# Replacements in a minibinder against arsenite methyltransferase

Target, arsenite methyltransferase: MFLRRPPAFLDPIRRLFESPKKLVEPYVKDGQMVADLGCGSGYYTFALAELVGPKGKVYAVDLGKSCIPVLEKKARKSGYRNIEAHTSSASDVSFIEDRSVDFVLANGLLCSMAEHRKEAVNEIRRILKGEGQAYLSLGAGPPFGYVDQAEWDNILQGFKVERGGSYKEKWALVSPKQE

Starting binder: GKTEVEIMLLRAIDRLEMIVHQNNKDPFVIKAMGDMIDDIESVTIRKYKAGEVSDKKFELYIKVIEIFRQVLFEHAN

This is the structural model for those sequences.
């Protein structure tokens, strides 16, 4: 979802045909700790927050200076208390502890991080619990930050790949490699 | 599940947001986007005439298509 970095102005229309809750529901459970890396103004963040419930938590991280303030305003208006939002690069999420997160959503993120992609991948691996999973995707394709097949394969080498595809966009559901 | 028209509309949303966000005013890109919107409308009308799209969904799809055209027009002008 490469268009999520700035606020996506057609989200209200998208919701007429798409449920962000149904899209992320297979990956999370009540009580879990999750991270939405490259969260934009929260299209998936609020769905994740609802699904993990008040005993769970969502870290919402985006580098865009205009995104997190919008997300926080929406969170306050809607009464969400389990979202911790940060204006930060996904390459440095030191506020998230090692092996503390059950699920990472990195939707449309890594294609935009050419200079710090390795660091972002390392942070994703660092914060995931041993049984945790990450959903990685490159968005709807060129020209929004090209990642060729060789670089995609390099990204995936750091993980155990559970599922993946390239219809509409390159994506993978991954987990940490066993030691 | 999503209908064929709904899939096309979602793809059009992604493309239109991209064009506007990048402030892309290349006449070829604008024309291609307009052609994409026209194609969605043609498929929508064909499916409606074939009884594959309800009256309520048809009205909704046409309204969304009109919004896409207005957004593209305002962006291009």
């Amino acid at each position: 979802m490469f268009l999520r970095r700035p606020p996506a102005f057609l989200d209200p229309i998208r919701r007429l045909f798409e449920s962000p809750k149904k899209l992320v529901e297979p990956y999370v459970k009540d009580g879990q700790m999750v991270a939405d890396l490259g969260c934009g103004s929260g299209y998936y963040t609020f769905a994740l927050a609802e699904l993990v419930g008040p005993k769970g938590k969502v870290y919402a991280v985006d580098l865009g200076k205009s995104c997190i303030p919008v997300l926080e305003k929406k969170a306050r208006k809607s009464g969400y208390r389990n979202i911790e939002a940060h204006t930060s690069s996904a390459s440095d999420v030191s506020f998230i502890e090692d092996r503390s997160v059950d699920f990472v959503l990195a939707n449309g993120l890594l294609c935009s991080m050419a200079e710090h992609r390795k660091e972002a991948v390392n942070e994703i691996r660092r914060i995931l619990k041993g049984e945790g999973q990450a959903y990685l995707s490159l968005g709807a394709g060129p020209p929004f930050g090209y990642v060729d097949q060789a670089e995609w394969d390099n990204i995936l080498q750091g993980f155990k790949v559970e599922r993946g595809g390239s219809y509409k966009e390159k994506w993978a559901l991954v987990s940490p490699k066993q030691e | 599940g999503k209908t064929e028209v709904e899939i096309m509309l979602l793809r059009a949303i992604d493309r239109l947001e991209m064009i506007v966000h990048q402030n892309n005013k290349d006449p070829f890109v604008i024309k291609a986007m307009g052609d994409m919107i026209d194609d969605i409308e043609s498929v929508t009308i064909r499916k409606y005439k074939a009884g594959e799209v309800s009256d309520k969904k048809f009205e909704l799809y046409i309204k969304v298509i009109e919004i896409f055209r207005q957004v593209l027009f305002e962006h291009a002008n």

All structures here are computed rather than measured, and every statement about binding is a prediction drawn from a modeled interface.

## K2→P

For the K2→P variant, binding to the target is predicted to improve. In the loop before the binder's first helix, lysine rests against target E18, whereas proline meets target Y167. Binder L10 picks up target E18, and binder V29 gains target F144. Proline restricts the backbone, which may steady the start of the helix. This variant becomes the parent, the design on which further replacements are made.

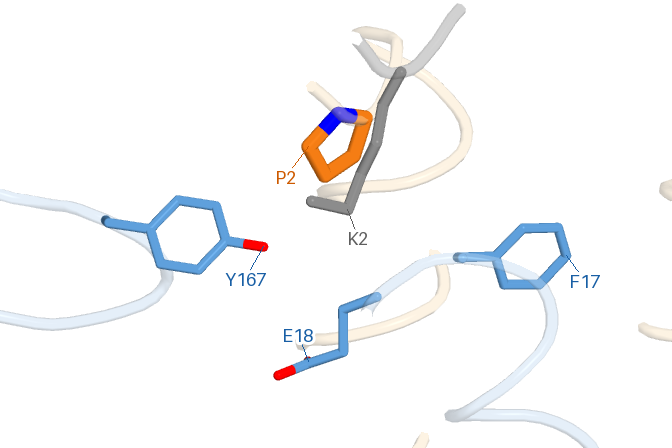
K2→P with target F17, E18 and Y167, showing the old side chain in gray, the new one in orange and target residues in blue. Throughout, dashed lines are the polar contacts of just the one model drawn; a bond that most other predictions lack is treated as absent in the text.

## E6→M

The predicted outcome of E6→M is a loss of binding. Both side chains lie against target F17 from helix 1, but in the variant binder L60 loses its contact with that ring. Although methionine looks a natural partner for phenylalanine, it may disturb the packing around it. The parent keeps E6.

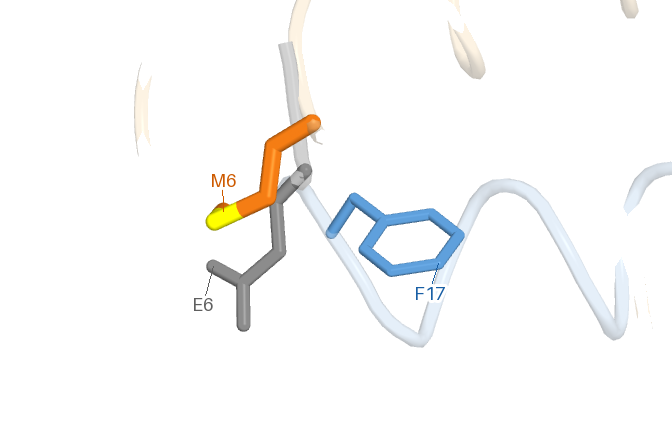
E6→M beside target F17.

## M18→L/H21→S

With M18→L/H21→S, binding is expected to decrease relative to the parent. Both positions are in helix 1. Leucine still touches target F144, as methionine does. Histidine contacts target R4 and P6 and hydrogen-bonds to the R4 backbone, while the smaller serine reaches only target P7. Binder V29 also loses target F144. These lost contacts may explain the result, but the two replacements cannot be judged separately. Neither is kept.

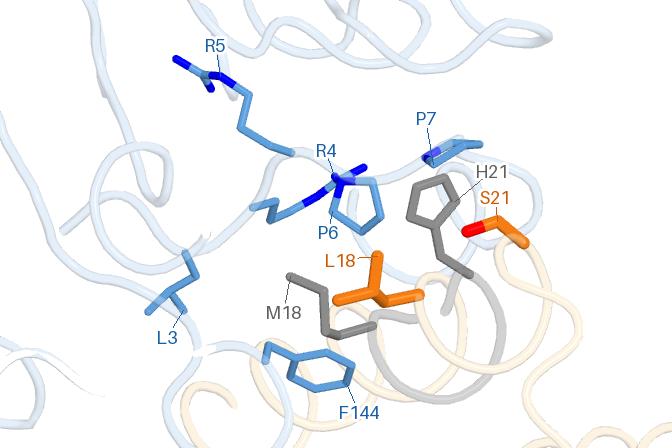
M18→L/H21→S with target R4, P6, P7 and F144.

## R11→K/F68→L

R11→K/F68→L greatly improves predicted affinity. In helix 1, lysine stays against target K168 but lacks arginine's hydrogen bond to that residue's backbone. In helix 3, phenylalanine only grazes target I13, and leucine only grazes target L10. Binder L16 also loses its contact with target L10. The contacts do not explain so large a gain, and neither replacement can be credited alone. Both pass into the new parent.

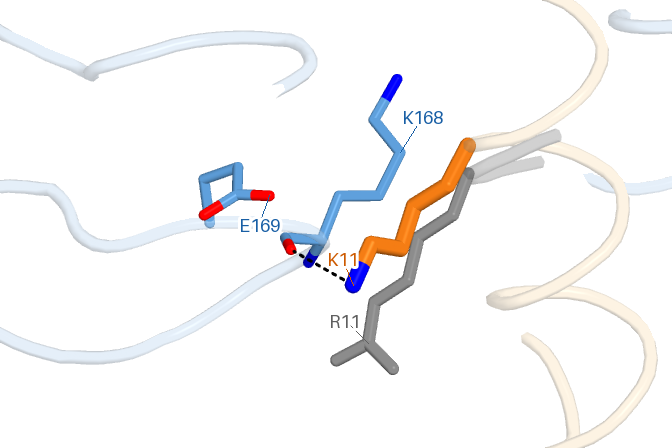
R11→K with target K168 and E169.

## L10→R/I67→Y

For the L10→R/I67→Y variant, modeled binding deteriorates sharply. In the parent, binder L10 in helix 1 nestles among target R14, F17, E18 and K168, and binder I67 in helix 3 meets target I13. The variant cannot be placed reliably on the target, so its contacts are unknown. Arginine would bring positive charge near target R14 and K168, and tyrosine might crowd an aliphatic contact, so either could be responsible. The parent is unchanged.

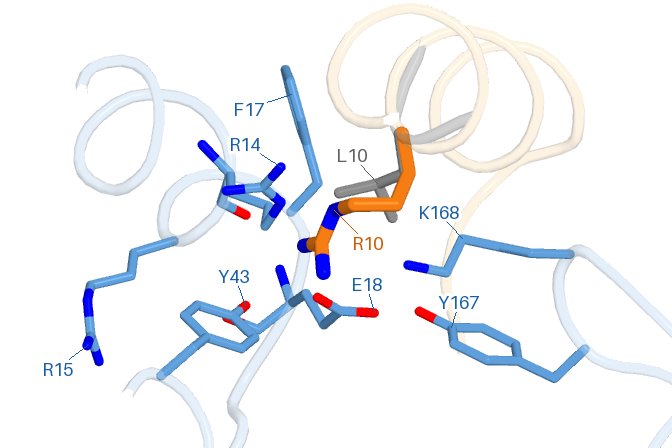
L10→R laid onto the parent's pose, with target R14, F17, E18 and K168.

## E17→K

The computed outcome of E17→K is a large loss of binding. From helix 1, binder E17 lies against target A8, F9 and L10, hydrogen-bonds to the backbone of F9 and L10, and forms a salt bridge with target R14. Nearby target D11 shares its charge, which could make a reversal look attractive. Lysine, however, can neither accept those hydrogen bonds nor pair with arginine, a likely reason why no dependable binding mode emerges. E17 stays.

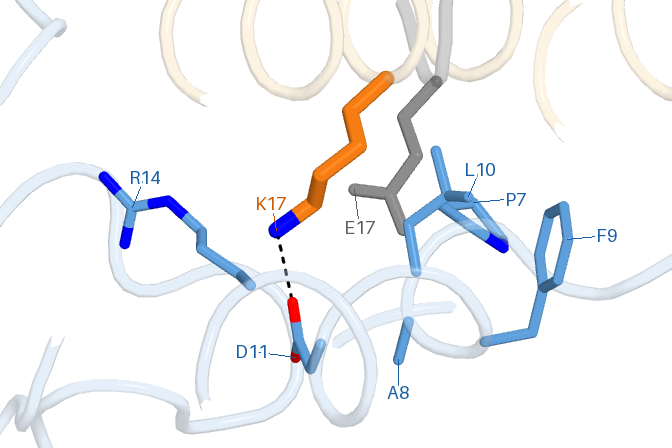
E17→K with target A8, F9, L10, D11 and R14.

## K11→D

With K11→D, binding is expected to fall far below that of the parent. Binder K11 lies along target K168, and with aspartate the binder's placement becomes uncertain, even though the charges look complementary. Arginine and lysine both make this contact, which suggests that a long side chain, or perhaps positive charge, matters more here than pairing with K168. The parent retains K11.

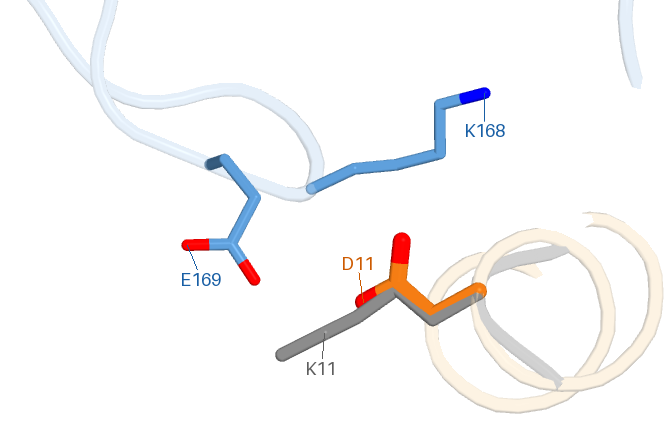
K11→D superimposed on the parent's pose, with target K168 and E169.

## I7→M

I7→M greatly weakens predicted affinity. The parent's isoleucine, early in helix 1, touches target K168, while the variant has no well-defined position on the target. A compact, branched side chain may fit better than flexible methionine, though this contact hardly explains the size of the loss. The replacement is dropped.

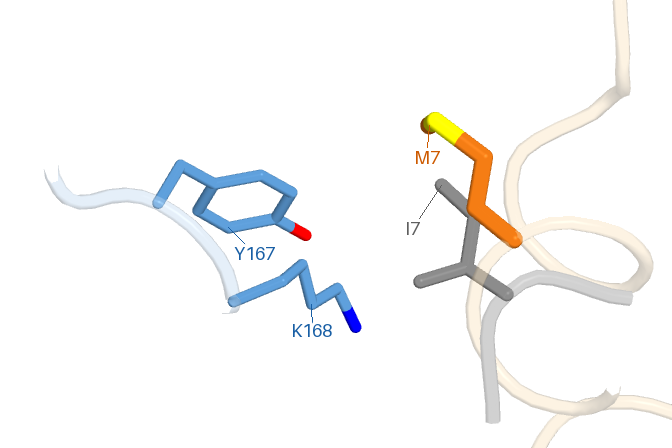
I7→M with target Y167 and K168.

## I13→T/H21→D

For the I13→T/H21→D variant, binding is predicted to deteriorate severely. Binder I13, in the middle of helix 1, sits against target L10, I13 and R14. Binder H21, in this parent, only brushes target S66 and C67. The variant yields no trustworthy complex. Threonine would put a smaller, polar group into a largely hydrophobic patch, but the new charge at position 21 could also contribute. Neither replacement is carried forward.

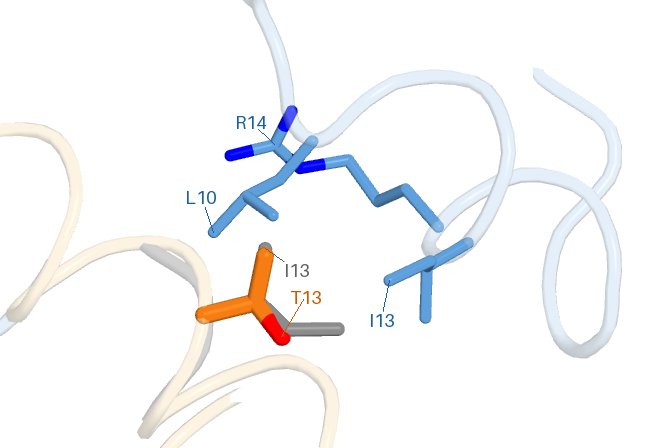
I13→T laid onto the parent's pose, with target L10, I13 and R14.

## V29→F

The predicted outcome of V29→F is no real change in binding. Valine in helix 2 touches target F144, and the larger phenylalanine reaches target P143 as well. Binder M18, F28 and V71 gain contacts with target A140, P143 and R5, respectively. A broader contact surface thus need not mean tighter predicted binding. The parent keeps V29.

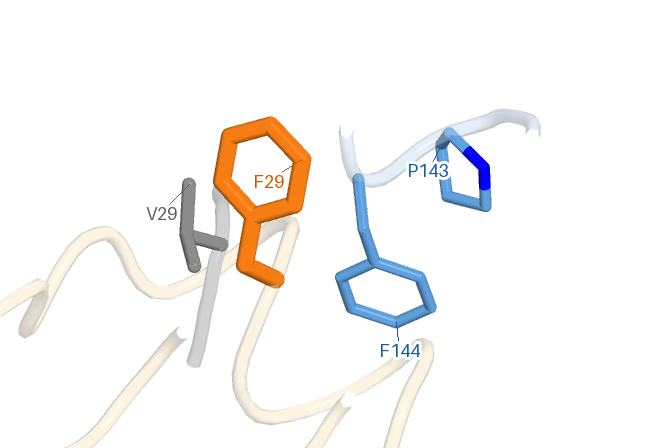
V29→F with target P143 and F144.

## E6→D/I13→T

With E6→D/I13→T, binding is expected to drop steeply relative to the parent. Aspartate shortens the side chain that reaches target F17, and threonine offers less hydrophobic surface to target L10, I13 and R14. The modeled complex is too uncertain to show new contacts. Both variants containing I13→T fare badly, which casts suspicion on threonine, although neither isolates it. The parent stands.

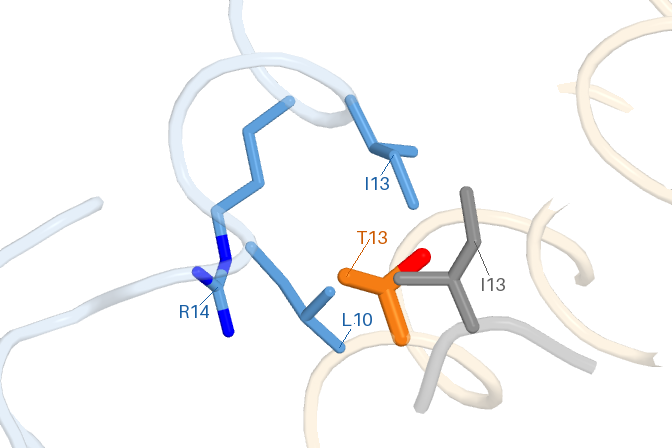
I13→T with target L10, I13 and R14.

## Y61→F

Y61→F weakens predicted affinity. This helix 3 position contacts target F17 with either ring, and only the hydroxyl is removed. The contacts do not explain the loss, although the hydroxyl may suit a partly exposed site. Y61 is retained.

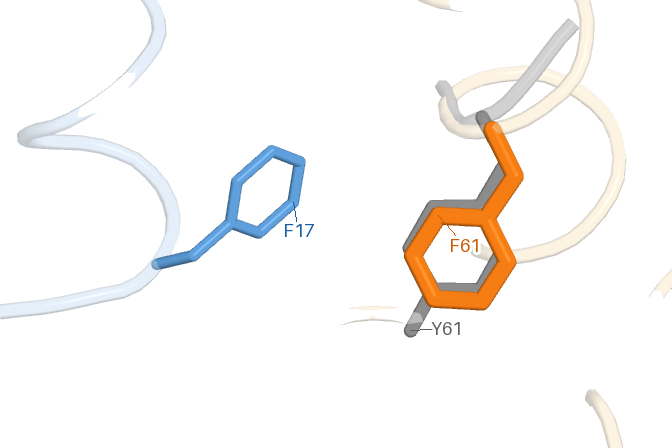
Y61→F beside target F17.

## E6→Q

For the E6→Q variant, computed binding deteriorates greatly. Glutamine still lies against target F17, but binder I7 loses its contact with target K168. Glutamine is close to glutamate in shape and, like methionine, is neutral, so the negative charge probably matters. Aspartate keeps that charge, but appears only alongside I13→T and cannot settle the question. E6 again stays.

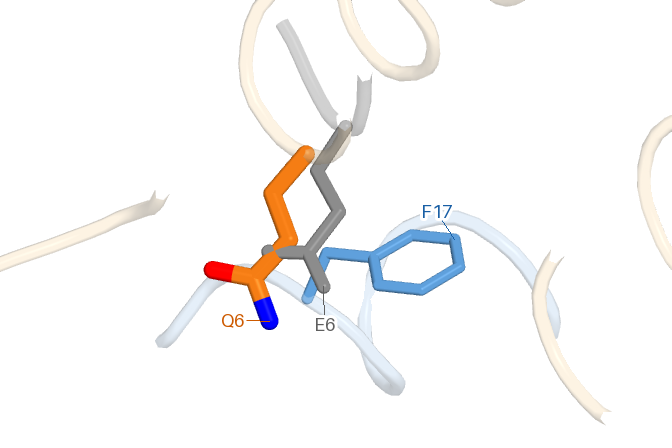
E6→Q beside target F17.

## P2→W/E6→M

The modeled outcome of P2→W/E6→M is a large loss of binding. In the parent, P2 meets target Y167 and E6 meets target F17, but the variant finds no convincing arrangement on the target. E6→M alone is unfavorable in an earlier parent, and exchanging rigid proline for bulky tryptophan may add to the cost. Both replacements are discarded.

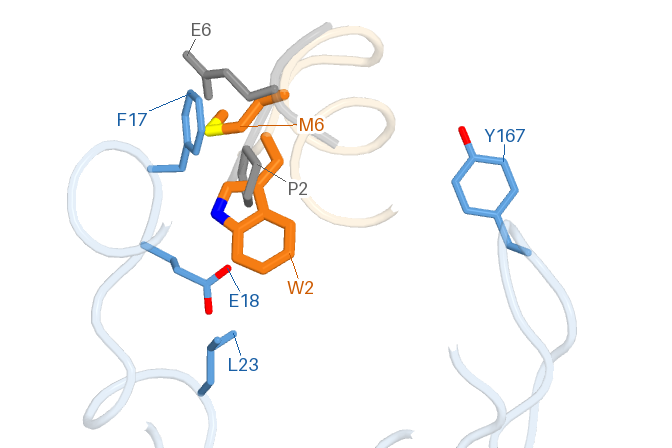
P2→W/E6→M with target F17, E18, L23 and Y167.

## H21→N

With H21→N, binding is expected to decrease sharply relative to the parent. Histidine makes only glancing contact with target S66 and C67, yet with asparagine the binder can no longer be positioned with confidence. Such light contact does not account for the result. Still, serine and aspartate here also belong to poorer variants, so the histidine ring may have a role that the contacts miss. The parent keeps H21.

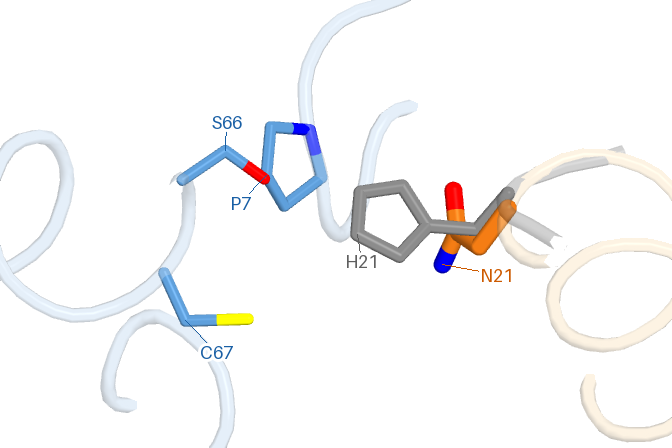
H21→N superimposed on the parent's pose, with target P7, S66 and C67.

## R15→K/L60→A

R15→K/L60→A severely weakens predicted affinity. Binder R15 in helix 1 skims the target loop at A140, G141, P142 and F144, while binder L60 in helix 3 presses against target F17. The variant's binding geometry is unresolved. Alanine probably leaves F17 less well covered, and lysine may suit the loop less well than arginine, but their shares of the loss are unknown. Neither is adopted.

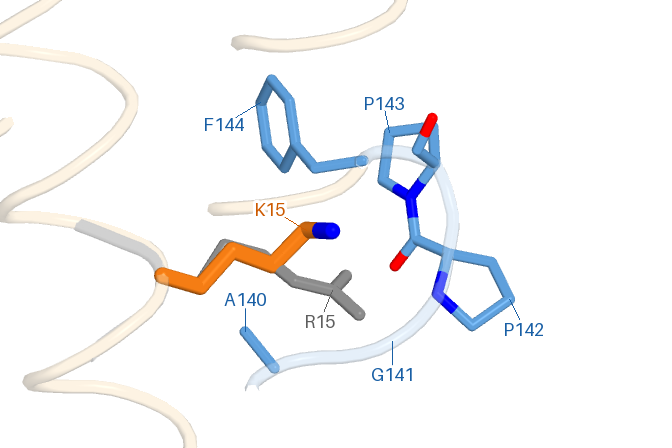
R15→K laid onto the parent's pose, with target A140 through F144.

## Q22→K

For the Q22→K variant, binding is predicted to improve. Near the end of helix 1, glutamine scarcely reaches target F144, whereas lysine lies against it. Binder I7 also gains a contact with target Y167. The benefit plausibly comes from lysine's long hydrocarbon stem, which can cover an aromatic ring while leaving the charged tip in solvent. The replacement is kept.

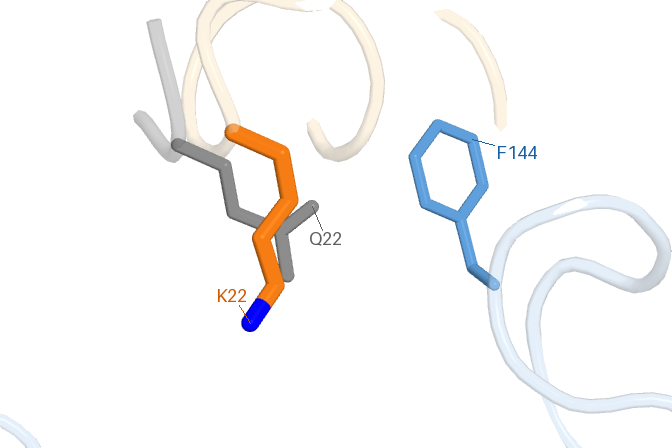
Q22→K beside target F144.

## K2→P/R11→K/Q22→K/F68→L

The best design overall combines these replacements and is predicted to bind far better than the starting binder, with a confidently modeled interface.

Final binder: GPTEVEIMLLKAIDRLEMIVHKNNKDPFVIKAMGDMIDDIESVTIRKYKAGEVSDKKFELYIKVIEILRQVLFEHAN

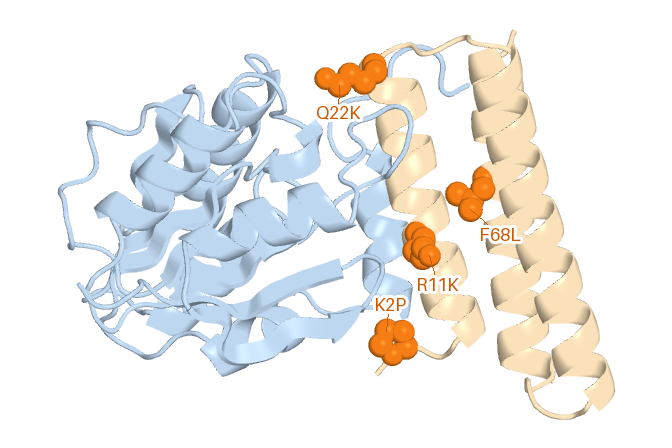
The whole final complex, with the target in pale blue, the binder in pale orange and the side chains of K2→P/R11→K/Q22→K/F68→L as orange spheres.

## What the target wants from a binder

The predictions favor hydrophobic cover for the target's helical residues F9, L10, I13 and F17. Binder L9, L10, L60, Y61 and V64 gather around target F17, binder I13, V64 and I67 meet target I13, and binder V20 and V71 meet target F9. Aliphatic side chains supply most of this surface, while position 61 does better with tyrosine than phenylalanine.

They also favor glutamate at binder position 6, beside target F17, and at position 17, where it engages the target backbone and R14. Binder D14 forms salt bridges with target R14 and K168, and binder E74 with target R5, though no variant tests either position.

Against target Y167 and K168, the preferred binder residues are proline at 2, isoleucine at 7 and a long basic side chain at 11, where lysine's advantage is seen only together with leucine at 68. Target F144 is served by binder M18, I19, N24 and a long side chain at 22.

The predictions argue against reversing the charge at binder positions 11 or 17, neutralizing position 6, and assuming that mild replacements such as I7→M or H21→N are safe. Polar residues at 10 or 13 and a small one at 60 also look unfavorable, on the weaker evidence of paired replacements. Extra aromatic bulk at 29 adds contacts without a predicted benefit.